# Editing a nanobody against a putative Se/S carrier protein

The target is a putative Se/S carrier protein-like domain-containing protein from Bacillales: MDEELLIAFDSTQQALRAEMLLEYAGIEIDIFPTPKEITAGCAMSIQFFRGALGEVRKIVEEQSVEIRGIFREMEEGGYALIGEKEGLDE

The starting nanobody, numbered sequentially along its chain, is: EVQLVESGGGLVQPGGSLTLSCAASGSISSMNVMAWYRQAPGKKRELVAGIISGGGTEYMDSVKGRFTISRDNAKNSVYLQMNSLRAEDTAVYYCAAIRIDYTVSRYWGQGTLVTVSS

Folding the sequences together gives this model.
């Protein structure tokens, strides 16, 4: 079973831009309300499967999409930011 | 809770123009996003153009410079001006309204068919 990850944004315009780019690339996504646990300026987040993480990161970087970050849901509850080489923030 | 009705679709030659309209049954001023999506036969739905409440717009790359989204809050209407149409623009076009509070509420119209063919 593939884990779902969440992109949060501070700008609705950037969230829309991300939706367009990811859908065009054929990545399966869904719109998700930004959880209260994530401090972000936009209530619109994008949910996608972890298997697409590399492709999502490439698109965000290459297209200069401004994001708050990419998050995963922790088993004990809440959300943790996914770093490029770092895991959960303690 | 809000109903959206698209109009303006039809058959048009390559290079031609169409204006799509989307009439809402209620106020669209409270929607975070008004958008046009399209779905071609055998393909996934894709977001074509969006307009946020502050007036900012976003377009997919393949339609930039050819399509223009606009909204008229007083008429509770959203428009998509489509110019320089190409065969790959053939699809059913859907108007969408997105309201995001503690949940996501997305309202869809029934769709209007645009066919670009010689």
């Amino acid at each position: 079973m593939d884990e779902e990850l969440l992109i949060a944004f501070d700008s609705t315009q950037q969230a829309l831009r991300a939706e367009m780019l990811l859908e065009y690339a054929g990545i399966e996504i869904d719109i998700f309300p930004t959880p209260k646990e994530i401090t972000a300026g936009c209530a619109m987040s994008i949910q996608f499967f972890r298997g697409a993480l590399g492709e999502v990161r490439k698109i965000v970087e290459e297209q200069s999409v401004e994001i708050r970050g990419i998050f995963r849901e922790m088993e004990e509850g809440g959300y943790a930011l996914i770093g490029e080489k770092e895991g959960l923030d303690e | 809770e809000v109903q959206l009705v698209e109009s303006g679709g039809g058959l048009v030659q390559p290079g031609g123009s169409l204006t799509l309209s989307c009439a809402a049954s209620g106020s669209i001023s409270s929607m975070n996003v008004m958008a046009w999506y399209r779905q071609a036969p055998g393909k996934k739905r894709e977001l074509v153009a969006g307009i946020i409440s502050g007036g900012g717009t976003e377009y997919m790359d393949s339609v930039k410079g050819r399509f223009t989204i606009s909204r008229d809050n007083a008429k509770n209407s959203v428009y998509l001006q489509m110019n320089s149409l190409r065969a790959e623009d053939t699809a059913v076009y859907y108007c969408a309204a997105i309201r995001i509070d503690y949940t996501v509420s997305r309202y869809w119209g029934q769709g209007t068919l645009v066919t670009v063919s010689s």

Every structure here, and every gain, loss or tie in binding, is computed rather than measured.

1. The first variant makes two edits to the starting nanobody, our initial template: E58D in CDR2 and I100L in CDR3. E58 hydrogen-bonds to target Q13 and packs against Q13, L16, R17 and M20, while I100 rests on target A43 and M44. Here the pair lowers predicted binding, so the template stays. D58 reaches only R17 and M20, and L100 only M44. Either the shorter acid or leucine's different branching could be responsible.

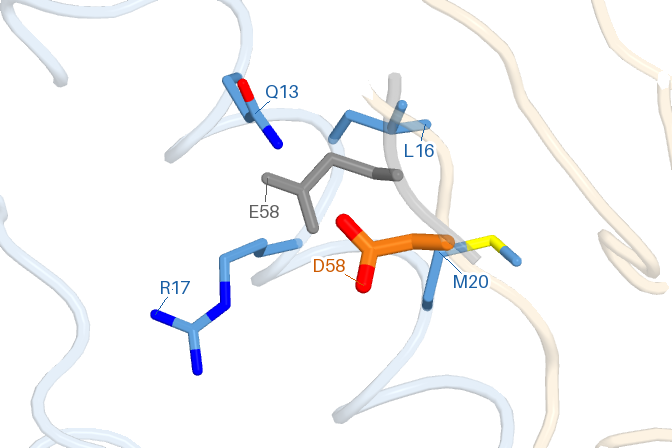
E58D beside target Q13, L16, R17 and M20, with the old side chain gray, the new one orange and target residues blue. Here and below, any dashes link polar atoms that lie close in one sampled model; the text counts only contacts that most of the models share.

2. E58I replaces the same glutamate, and T103I changes a CDR3 residue that grazes target P33. Modelled binding under these edits is impaired, and neither is kept. I103 still only grazes P33. I58 lies against target Q13, L16 and M20 but loses R17 and the hydrogen bond, and binder L47 leaves target E19. Hydrophobic packing apparently does not repay those losses.

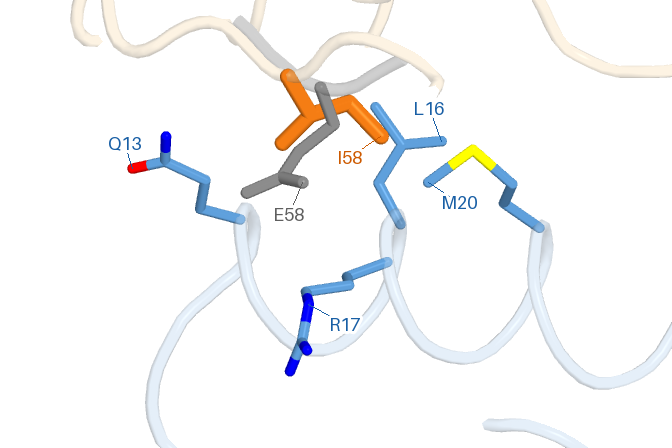
E58I with target Q13, L16, R17 and M20.

3. T103V alone swaps a hydroxyl for a methyl at that glancing contact with target P33. The variant's affinity is estimated to be close to that of the template, which is retained. Valine touches P33 just as lightly, suggesting that polarity matters little here.

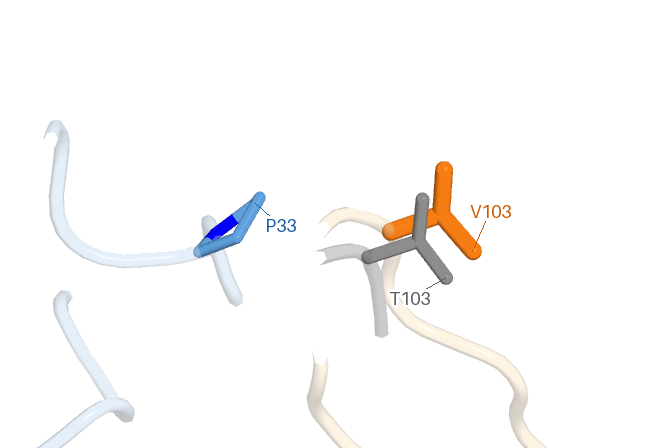
T103V next to target P33.

4. This variant combines I52N, E58F and T103Y. In CDR2, I52 packs against target T12 and Q13, and E58 bonds to Q13; T103 skims target P33. Modelled in complex, the variant seems no different as a binder and is not adopted. The pose shifts: N52 hydrogen-bonds to T12, F58 covers target T12, Q13 and L16, and Y103 stays peripheral. Binder K44 gains target Y24, while binder Y37 and L47 lose target E19. The new contacts may roughly offset the lost ones.

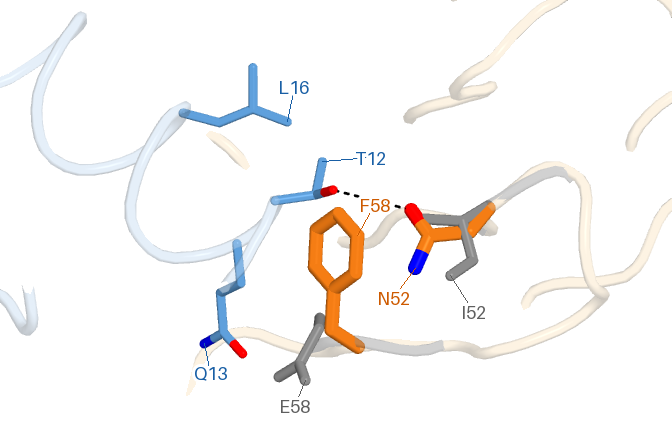
E58F and I52N with target T12, Q13 and L16, the old binder laid onto the new pose.

5. V33I adds a carbon to a CDR1 residue resting on target L16. Here the edit keeps predicted binding steady, and the template is unchanged. I33 reaches target T12 and M44 as well as L16, so touching more residues does not guarantee a better design.

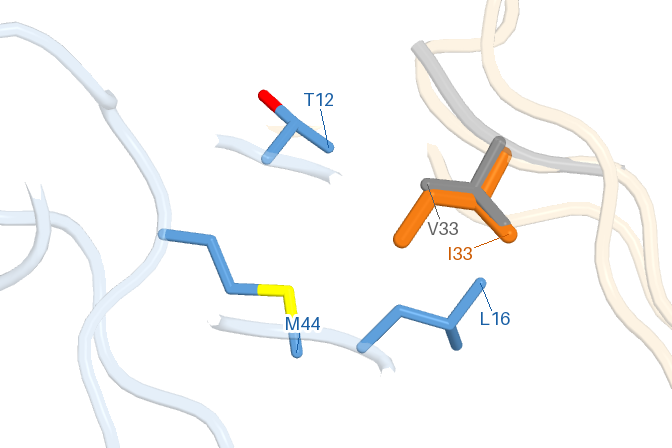
V33I among target T12, L16 and M44.

6. V33L, E58Y and R106Y come together. V33 and E58 both contact target L16, and R106 in CDR3 forms a salt bridge with target E19 and leans on I31. Predicted binding under these edits is severely impaired, and all are dropped. No reliable pose emerges, so there are no new contacts to read. Tyrosine cannot replace arginine's charge, which is one plausible cause among the three edits.

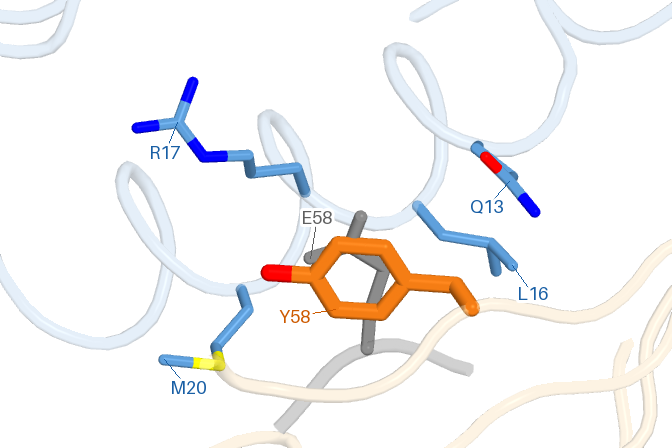
E58Y shown with target Q13, L16, R17 and M20.

7. N32I in CDR1 accompanies G50N in CDR2. N32 brushes target T12, and G50 brushes target L16 and M20. Affinity is estimated to be near that of the template, which stays. In a shifted pose, I32 grazes target M44, while N50 packs against T12 and L16 and hydrogen-bonds to target Q13. Binder K44 and R45 engage target Y24, but Y37 and L47 lose target E19, and L47 also loses M20. This looks like another even trade.

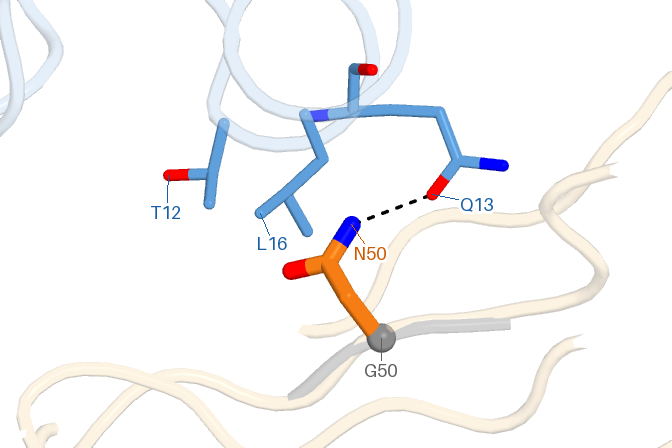
G50N with target T12, Q13 and L16, the old binder superimposed on the new pose.

8. G56A adds a methyl to a CDR2 glycine that scarcely meets target Q13. The modelled variant seems to bind no differently, and glycine remains. A56 now rests against Q13, but the added contact is probably too small to matter.

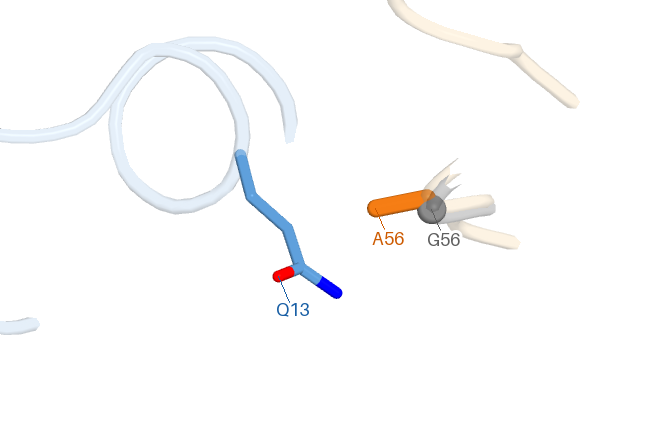
G56A beside target Q13.

9. M31F changes a CDR1 residue with no consistent target contact, and I98L a CDR3 residue that just reaches target I31. Here the pair raises predicted binding and becomes the template. F31 still has no steady partner, whereas L98 packs against target M44. Contact with target M20 passes from binder E58 to M60. Leucine's fit against the flexible, nonpolar methionine is the likelier explanation, although neither edit is tested alone.

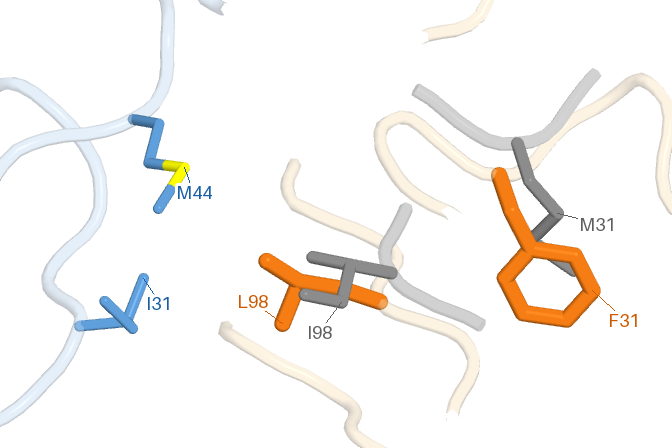
I98L and M31F with target I31 and M44.

10. I52V trims a carbon from the CDR2 side chain lying against target T12 and Q13. Computed binding under this edit is improved, and V52 joins the template. Valine packs against the same residues, so the contacts do not explain the gain, though the smaller side chain may sit more comfortably against the helix.

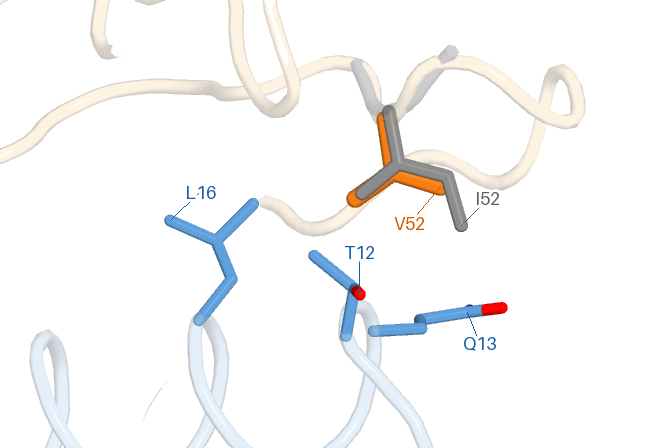
I52V near target T12, Q13 and L16.

11. D101L replaces a CDR3 acid at the fringe of target P33 with a hydrophobic residue. The variant's estimated affinity is close to the template's, and the edit is left behind. L101 is equally marginal, presumably too distant to bury much surface.

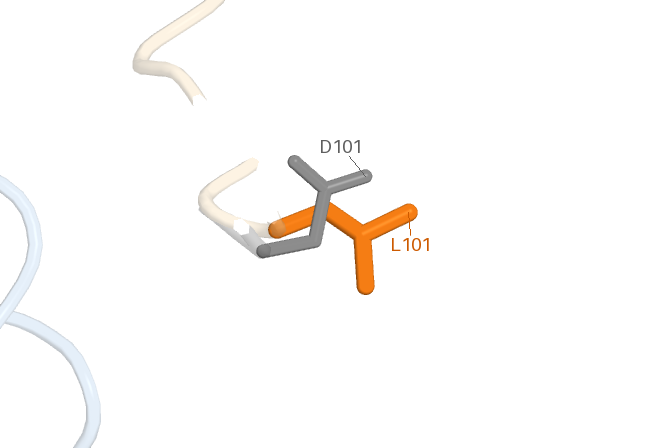
D101L, with no target residue close enough to be drawn.

12. G50S and Y59T in CDR2 are combined with L98I. G50 lightly touches target L16, Y59 lightly touches target M20, and L98 sits against target M44. In the model this variant seems a much weaker binder, and it is discarded. The pose shifts, with S50 grazing target T12, Q13 and L16, and T59 making a backbone hydrogen bond to Q13. I98 loses M44, and binder Y37 and L47 lose target E19. Variants 4 and 7 tolerate losing those E19 contacts, so the lost M44 packing or poorer compensation may be the difference.

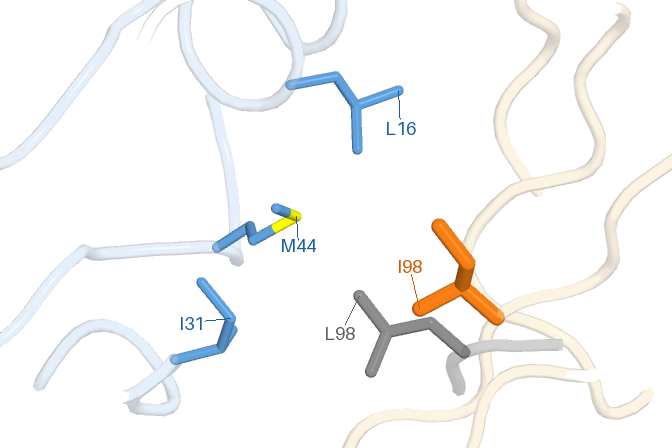
L98I with target L16, I31 and M44.

13. V33I returns alongside I100V and D101S. In the template, V33 contacts target L16, I100 contacts target P33, A43 and M44, and D101 skims P33. Here the edits raise predicted binding, and all three are carried forward. I33 again adds target T12 and M44, V100 keeps isoleucine's partners, and S101 remains peripheral. Since V33I alone is neutral in variant 5, the gain may come from the CDR3 edits or from how I33, L98 and V100 fit together around M44.

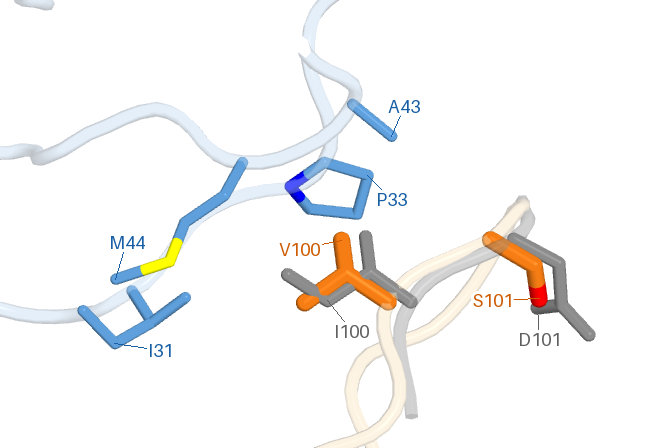
I100V and D101S with target I31, P33, A43 and M44.

14. I51W enlarges a CDR2 residue that hardly meets target L16, and V100I restores isoleucine where valine touches target P33, A43 and M44. Predicted binding under this pair is greatly impaired, so the template holds. W51 gains no real contact, I100 loses P33, and binder L98 comes off M44, despite new contacts from L47 and E58 to target E23 and M20. Earlier templates accommodate I100, so tryptophan's bulk may be disturbing the binder's own packing.

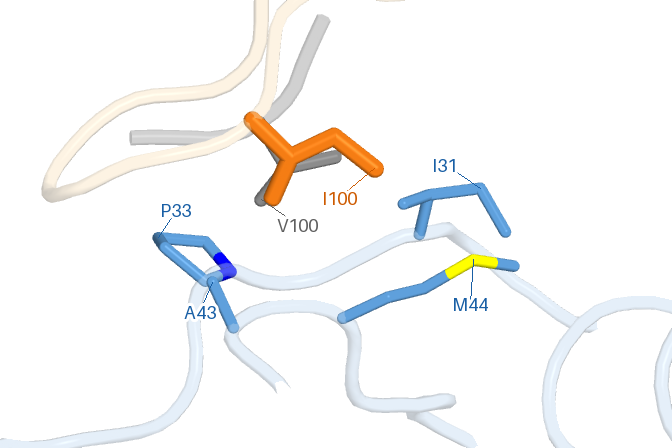
V100I with target I31, P33, A43 and M44.

15. E58Q and Y59V alter neighbours in CDR2. E58 bonds to target Q13 and lies along L16 and R17, while Y59 grazes target M20. Affinity is estimated to be far below that of the template, which is kept. Q58 retains the packing but not the hydrogen bond, and V59 still grazes M20. Losing that bond and a negative charge near R17 may be costly, though removing the tyrosine ring could also unsettle CDR2.

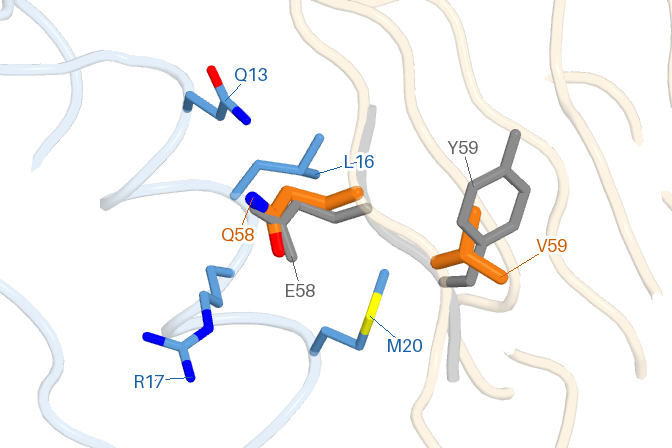
E58Q and Y59V with target Q13, L16, R17 and M20.

16. N32H and G50Y introduce rings where N32 brushes target T12 and G50 brushes target L16 and M20. The modelled variant appears a far weaker binder and is set aside. Its pose is uncertain, so any reason is tentative. Asparagine and serine at position 50 both accompany shifted poses, and tyrosine may simply be too large to fit against the helix.

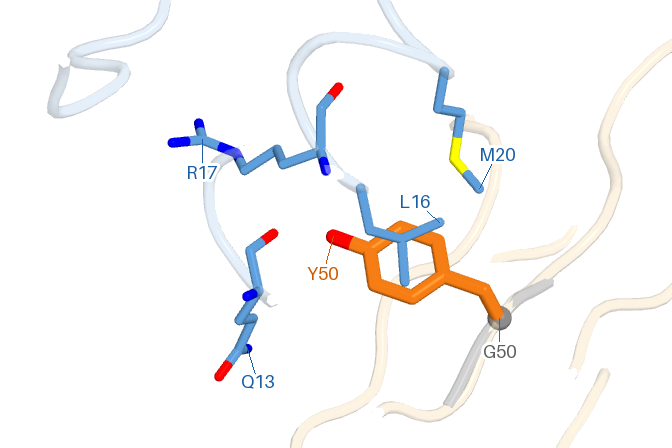
G50Y laid onto the earlier design's pose, with target Q13, L16, R17 and M20.

17. V52Q, T57H and V100Y span CDR2 and CDR3. V52 now packs against target T12, Q13 and L16, T57 makes a backbone hydrogen bond to Q13, and V100 rests on target P33, A43 and M44. Here the edits sharply lower predicted binding, and none is kept. With no dependable pose, contacts cannot identify the cause. Replacing two compact valines with larger, more polar side chains plausibly spoils the fit.

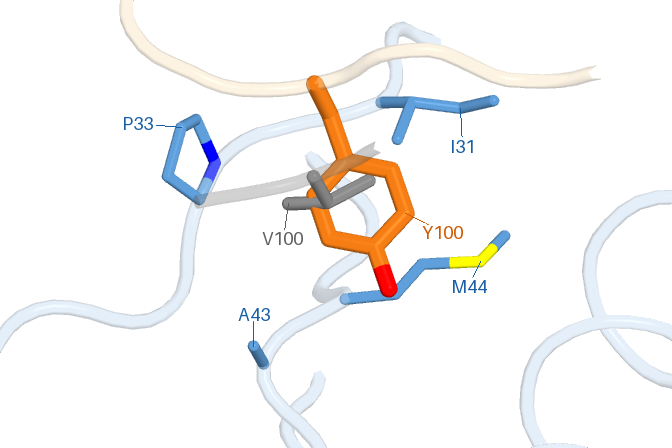
V100Y with target I31, P33, A43 and M44.

The best design overall is variant 13, which carries M31F, V33I, I52V, I98L, I100V and D101S. It is predicted to bind far better than the starting nanobody, and its interface is modelled with confidence.

Its sequence is: EVQLVESGGGLVQPGGSLTLSCAASGSISSFNIMAWYRQAPGKKRELVAGIVSGGGTEYMDSVKGRFTISRDNAKNSVYLQMNSLRAEDTAVYYCAALRVSYTVSRYWGQGTLVTVSS

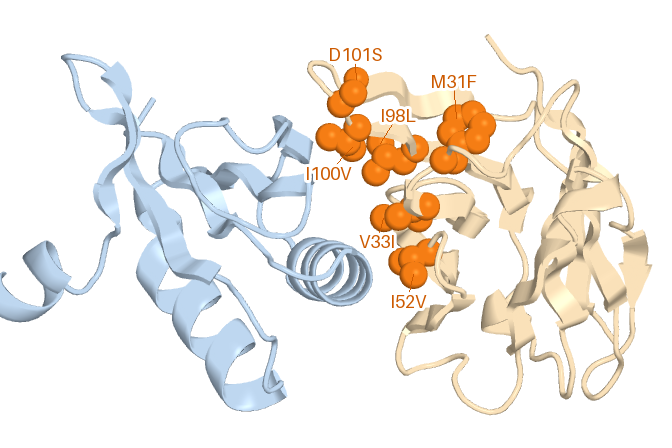
The whole final complex, with the target pale blue, the binder pale orange and side chains that differ from the start as orange spheres.

Against this target, the predictions favor modestly sized aliphatic side chains. Binder I33, L98 and V100 gather around target M44, V52 meets the helix at target T12, Q13 and L16, and V104 lies along the strand at target I31, F32 and P33. Framework residues help too, with L47 on target E19 and M20, and M60 on target Y24.

They also favor keeping the polar anchors: binder E58 and the backbone hydrogen bond at T57 for target Q13, and binder Y37 and positively charged R106 for target E19. Support for these comes from the modelled structures and from combined edits, since none is changed alone.

Binder positions 56, 101 and 103 show little response to the single edits tried. The changes to avoid, each judged only in combination, are bulky aromatics at 50, 51, 100 or 106, a return to isoleucine at 98, and replacements for E58, which at best break even in a shifted pose.